Mutating a minibinder against an HTH HARE-type domain

The target is an HTH HARE-type domain-containing protein from Bacillota.

Target sequence: MTQCEAIIEALQALGGEATIKEVDEWLDRNYPNRWKGSGTSLADMVPLERGGNISSSVPQHFRVLERVGPGRYKLTYEL

Starting minibinder sequence: MEEKREALRKYSRYYRKENREILESYIESGSKLSAELELLSSGNTYNMQFYDENGNYLFYAIIPTDDAFEFAKAMGIPIRIRIR

Folding the sequences together gives this model.
């Protein structure tokens, strides 16, 4: 499994929207010692047309987030 | 048919709007879908991957284990649990 899958799992558990810190705390509880931090991956999971990082290797199908504030991201799914 | 549409609404938080449209199209046409479930390491969530009747991959949903089984049951989608 990838960090992107775990980030989606975390955001869903956190109500669909969360800060980097909230996601990291969730991941540390559920996937201890697996990743050092989620901030880069969260930013890379934003689609290019919404300001996502063009140089990232994150697959297009994981670019499912919207940045809604400094260090705050949400799933673009219907809620 | 109503049960399937109700399931699409109940679990819509686990997939994108365009993927809901794909599922609705398959319901209306009567085409068959299948799904493969891969358990995430937390033990509580599947990566649920959907395929058309020809085996072509369509999309995924990250969905809690109980919800995945309930969704598949309501939709009449056969499932296969995949071990990585």
């Amino acid at each position: 499994m990838t960090q992107c899958e775990a980030i989606i799992e975390a955001l869903q558990a956190l109500g669909g929207e969360a800060t980097i810190k909230e996601v990291d705390e969730w991941l540390d509880r559920n996937y201890p010692n697996r990743w050092k931090g989620s901030g880069t991956s969260l930013a890379d999971m934003v689609p290019l047309e919404r300001g996502g990082n063009i140089s990232s290797s994150v697959p297009q199908h994981f670019r499912v987030l919207e940045r809604v504030g400094p260090g705050r991201y949400k799933l673009t799914y219907e809620l | 048919m109503e049960e399937k549409r109700e399931a699409l609404r109940k679990y819509s938080r686990y997939y994108r709007k365009e993927n809901r449209e794909i599922l609705e199209s398959y319901i209306e046409s009567g085409s068959k879908l299948s799904a493969e479930l891969e358990l995430l390491s937390s033990g509580n969530t599947y990566n649920m991957q959907f395929y058309d009747e020809n085996g072509n991959y369509l999309f995924y949903a990250i969905i809690p284990t109980d919800d995945a089984f309930e969704f598949a049951k309501a939709m009449g989608i056969p499932i296969r649990i995949r071990i990585r």

All structures and all gains or losses in binding described here are computed, and none has been checked by experiment.

The first design makes the mutation Tyr60Trp in the starting binder, our initial baseline, and it is expected to hurt. On the binder's third strand, Tyr60 rests against target Ile8, His61 and Phe62 and hydrogen-bonds to the backbone of that histidine. The variant cannot be placed reliably on the target, perhaps because tryptophan is bulkier and lacks the hydroxyl. Tyrosine stays.

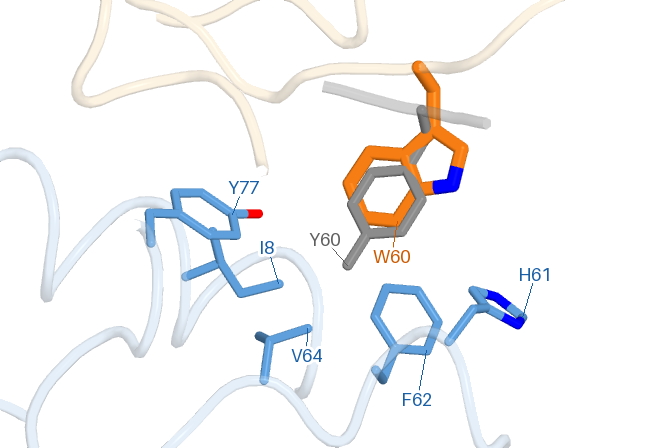
Tyr60Trp near target Ile8, His61 and Phe62, with the old side chain in gray, the new one in orange and target residues in blue. In every panel, a dashed line is a polar contact in that particular model; the discussion ignores those that don't recur across predictions.

Tyr15Asn is favored by the calculation and becomes the baseline. Both tyrosine and asparagine at this binder loop position only graze target Tyr77, so the contacts do not explain the gain.

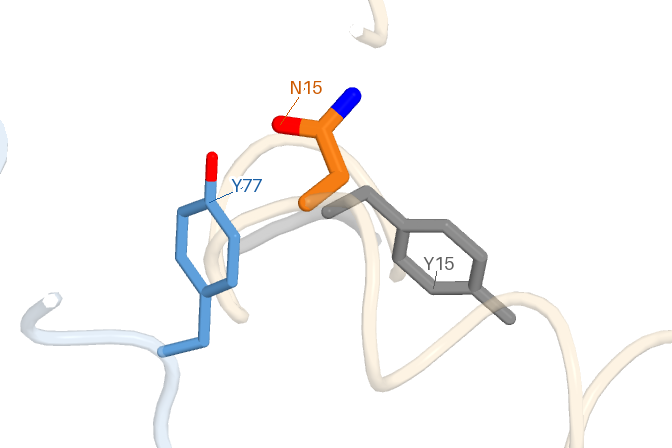
Tyr15Asn beside target Tyr77.

Arg20Tyr/Asn47Gln is predicted to be very harmful. In the baseline, Arg20 on the binder's second helix brushes target Glu78 and Leu79, while Asn47 on its second strand hydrogen-bonds to target Glu5. The variant yields no dependable complex. Losing a positive charge or lengthening a hydrogen-bonding side chain could each be responsible, and both mutations are dropped.

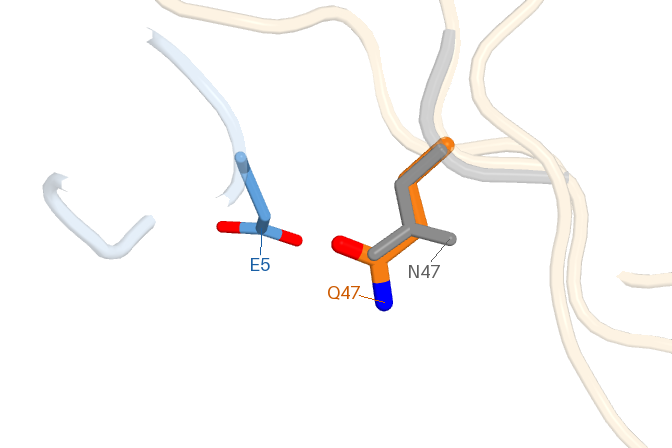
Asn47Gln near target Glu5, with the variant overlaid on the baseline's pose.

Asn44Lys is predicted to make little difference. The binder's loop asparagine has no lasting contact with the target, whereas the longer lysine reaches target Asn30 and forms a hydrogen bond. Such a bond may be worth little when water competes for both partners. The baseline keeps asparagine.

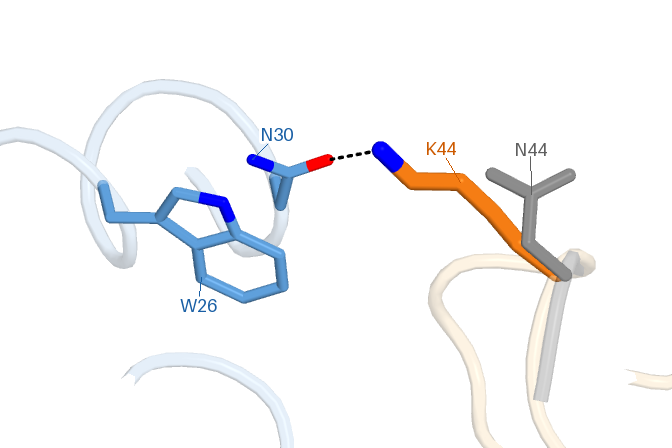
Asn44Lys with target Trp26 and Asn30.

The calculation strongly disfavors Ser42Trp. Binder Ser42 sits in a loop against target Tyr31, making a backbone hydrogen bond with it and also hydrogen-bonding to target Glu9. With tryptophan, no convincing binding arrangement emerges. The site probably suits a small hydroxyl-bearing side chain better than a large ring, and serine is retained.

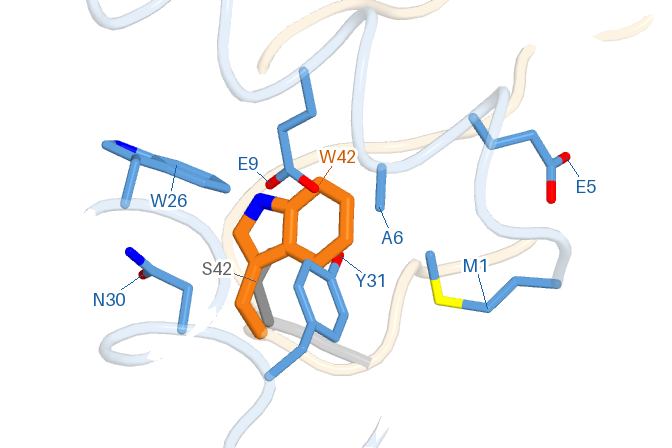
Ser42Trp overlaid on the baseline's pose, among target residues including Glu9, Trp26, Asn30 and Tyr31.

Arg16Trp/Ser41Val is expected to hurt badly and is set aside. Both positions lie in binder loops, where Arg16 leans on target Tyr77 and Ser41 on target Tyr31. The pair replaces polar side chains with hydrophobic ones, but the variant's position on the target is too uncertain to show new contacts, and neither mutation can be blamed alone.

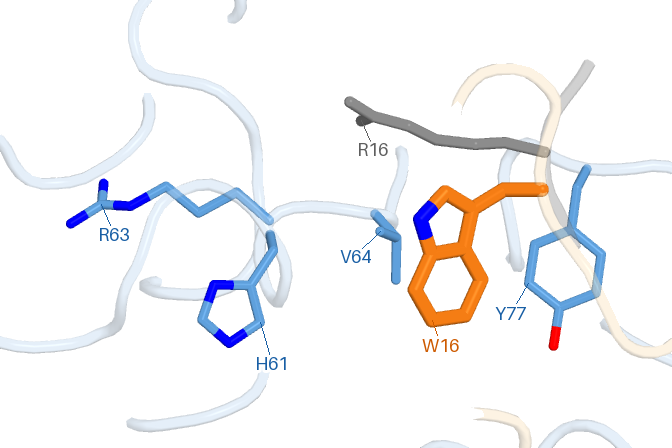
Arg16Trp near target His61, Arg63, Val64 and Tyr77.

Ser41Glu is predicted to be helpful. Where serine touches only target Tyr31, glutamate lies against both Met1 and Tyr31 and forms a salt bridge with target Arg34. The neighboring binder Ser42 also gains a hydrogen bond to target Tyr31. Added reach and a complementary charge plausibly account for the gain, and this design becomes the baseline.

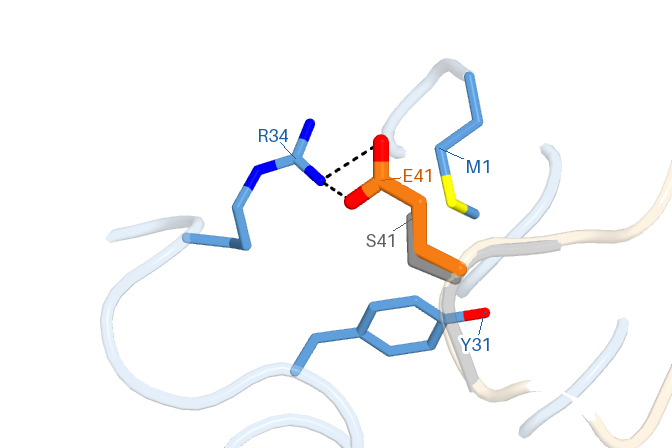
Ser41Glu with target Met1, Tyr31 and Arg34.

Asn44Lys, now made on the baseline carrying Glu41, is expected to help and is carried forward. Lysine again replaces an unengaged asparagine and hydrogen-bonds to target Asn30, but here it also lies against target Trp26. The hydrocarbon stretch of lysine suits an aromatic surface, which may explain the difference. A mutation that is neutral in one background can be favored in another.

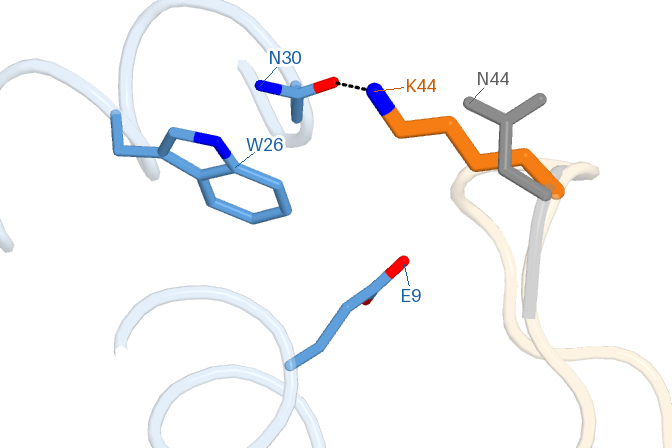
Asn44Lys with target Glu9, Trp26 and Asn30.

Ala74Leu is predicted to be harmless but brings no clear benefit. This position on the binder's third helix makes no persistent target contact with either side chain. Binder Arg16 picks up a contact with target Val64, apparently to little effect, and the baseline is unchanged.

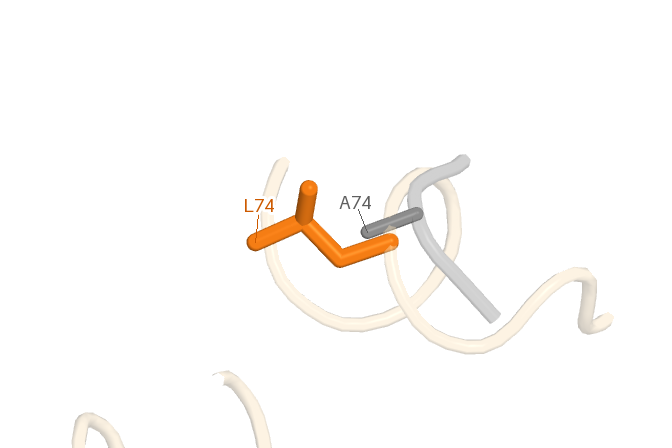
Ala74Leu, with no target residue near enough to be drawn.

Leu40Phe/Asn47Lys is far inferior by the score. Locally it looks reasonable: phenylalanine in the binder loop covers target Met1, Glu5 and Glu9 as leucine does, and lysine turns the hydrogen bond with target Glu5 into a salt bridge. Binder Arg13 also gains contact with target Leu79. However, binder Lys44 leaves target Trp26, and binder Tyr60 loses both its contact with target Ile8 and its bond to the His61 backbone. The larger side chains may together shift the binder out of place, so neither is kept.

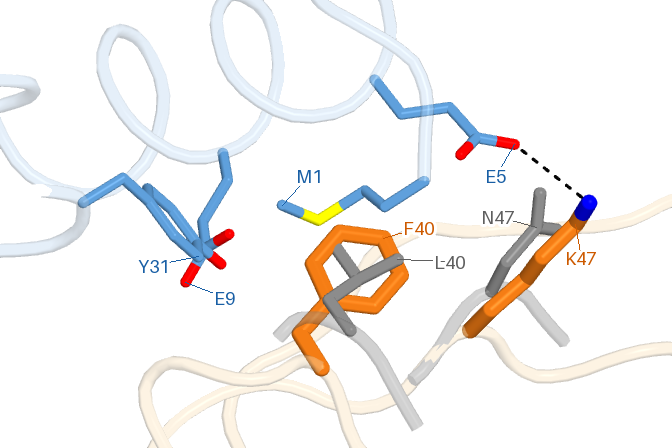
Leu40Phe/Asn47Lys near target Met1, Glu5, Glu9 and Tyr31.

Tyr60Trp, repeated on the current baseline, is strongly disfavored by the calculation. Tryptophan still meets target Ile8 and Phe62 and hydrogen-bonds to His61, but it lacks tyrosine's close packing with that histidine and the bond to its backbone. Binder Lys44 also loses contact with target Trp26. Tyrosine remains, and its particular shape and hydroxyl seem to matter beyond simply being aromatic.

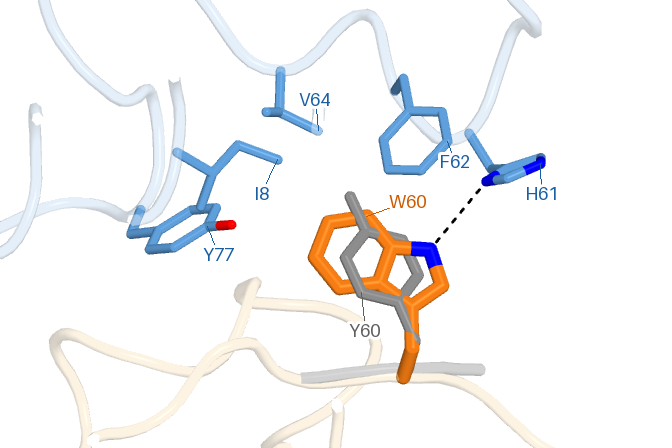
Tyr60Trp among target Ile8, His61, Phe62, Val64 and Tyr77.

Asn15Phe/Arg84Gln is superior by the score and becomes the baseline. Phenylalanine, like asparagine, only skims target Tyr77, and the binder's terminal residue 84 has no stable target contact before or after. Binder Arg16 gains contact with target Val64, but that also happens with Ala74Leu without benefit. The contacts therefore offer no clear explanation, and neither mutation can take sole credit.

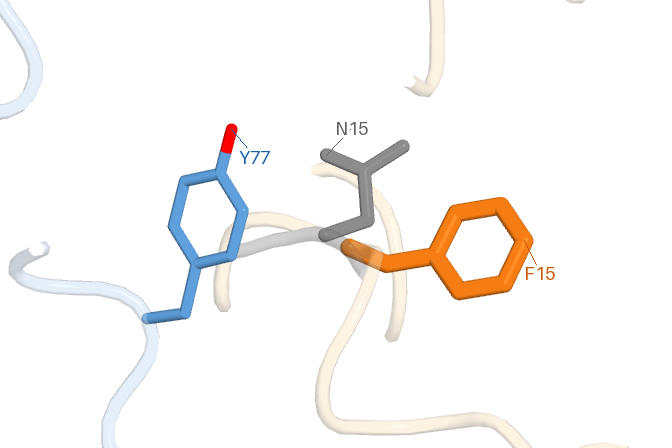
Asn15Phe beside target Tyr77.

Ser12Leu/Ser42Phe is predicted to do considerable harm and is discarded. Ser12 on the binder's first helix hardly reaches target Leu79, whereas binder Ser42 hydrogen-bonds to target Glu9 and Tyr31. The variant has no trustworthy placement. Given the Ser42Trp result, the ring at position 42 is the likelier cause, although this design does not isolate it.

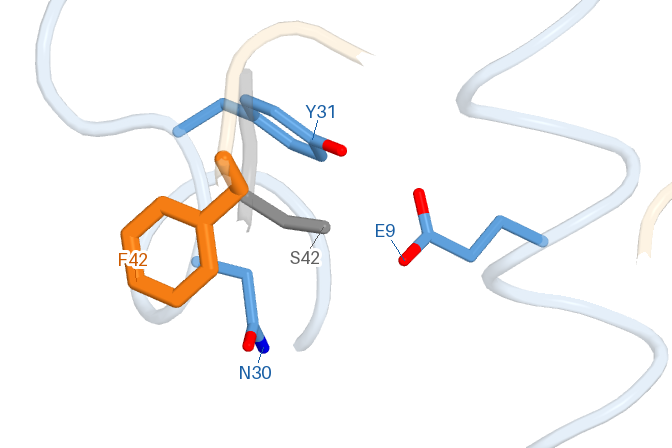
Ser42Phe near target Glu9, Asn30 and Tyr31.

Glu41Trp comes out about level with the baseline in the calculation. Tryptophan preserves the contacts with target Met1 and Tyr31 and lies against Arg34 instead of forming a salt bridge with it. A broad ring surface may make up for the lost charge pairing. Glutamate stays.

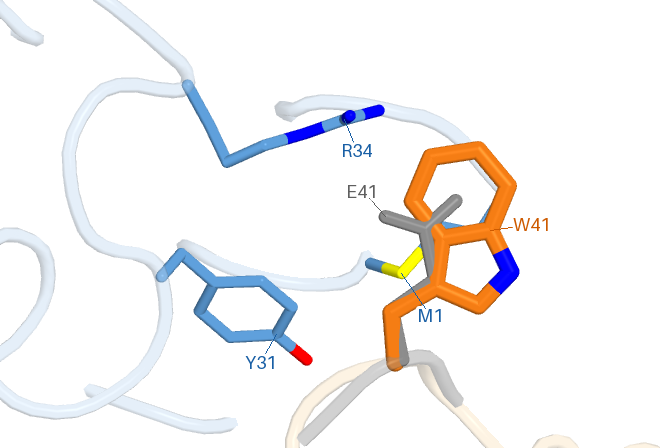
Glu41Trp with target Met1, Tyr31 and Arg34.

Ser12Asn/Tyr60Arg is expected to hurt greatly. Binder Ser12 has only its glancing contact with target Leu79 to lose, but arginine at position 60 puts a flexible, charged chain where tyrosine fits against target Ile8, His61 and Phe62. No reliable complex is obtained. Losing tyrosine is the more plausible cause, though the mutations are not separated here, and the baseline stands.

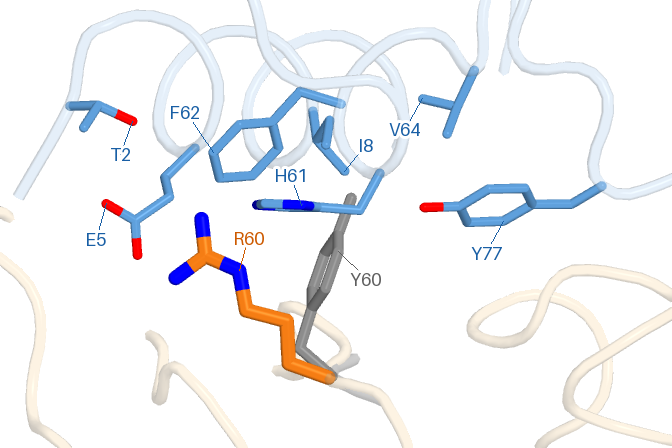
Tyr60Arg overlaid on the baseline's pose, among target residues including Ile8, His61 and Phe62.

Ser42Met is predicted to be very harmful and is not adopted. Methionine spreads across target Trp26, Asn30 and Tyr31 but gives up serine's hydrogen bonds to Glu9 and Tyr31. Binder Lys44 also loses its bond to target Asn30, and binder Arg20 its bond to the backbone of target Tyr77. Extra packing seems a poor trade for these polar interactions.

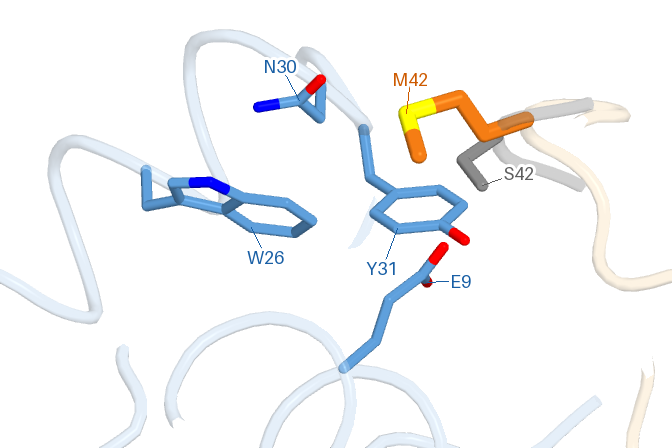
Ser42Met with target Glu9, Trp26, Asn30 and Tyr31.

The best design overall carries Tyr15Phe/Ser41Glu/Asn44Lys/Arg84Gln relative to the start. It is far superior to the starting binder by the score, and its interface is modelled with confidence.

Final sequence: MEEKREALRKYSRYFRKENREILESYIESGSKLSAELELLESGKTYNMQFYDENGNYLFYAIIPTDDAFEFAKAMGIPIRIRIQ

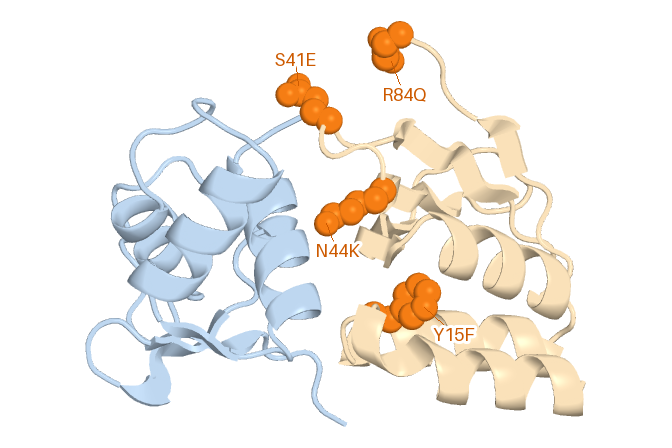
The final complex, with the target in pale blue, the binder in pale orange and the side chains that differ from the start as orange spheres.

Against this target, the predictions favor a binder whose strands and adjoining loop fit the helix bearing target Glu5, Ile8, Glu9 and Gln12. The clearest preferences are tyrosine at binder position 60, combining ring packing with a bond to the target backbone, and a small, hydrogen-bonding serine at 42. Binder Leu40 and Ile62 supply hydrophobic packing, while Thr45 and Asn47 hydrogen-bond to target Glu9 and Glu5, respectively. Binder Tyr14 meets target Gln12, and binder Arg16 and Arg20 engage target Tyr77. These supporting roles are read from the model, since none of those residues is mutated alone.

The loop around binder Ser42 offers room for predicted gains. Position 41 does well with a side chain that reaches target Met1 and Arg34, either glutamate or tryptophan, and lysine at 44 is favored when it engages both target Trp26 and Asn30. Binder Phe15 and Gln84 are favored as a pair, for unclear reasons. The predictions argue against bulky residues at 42, against tryptophan and probably arginine at 60, and more tentatively against longer side chains at 47, which appear only in pairs. They also disfavor new local contacts that come at the expense of established ones elsewhere in the interface.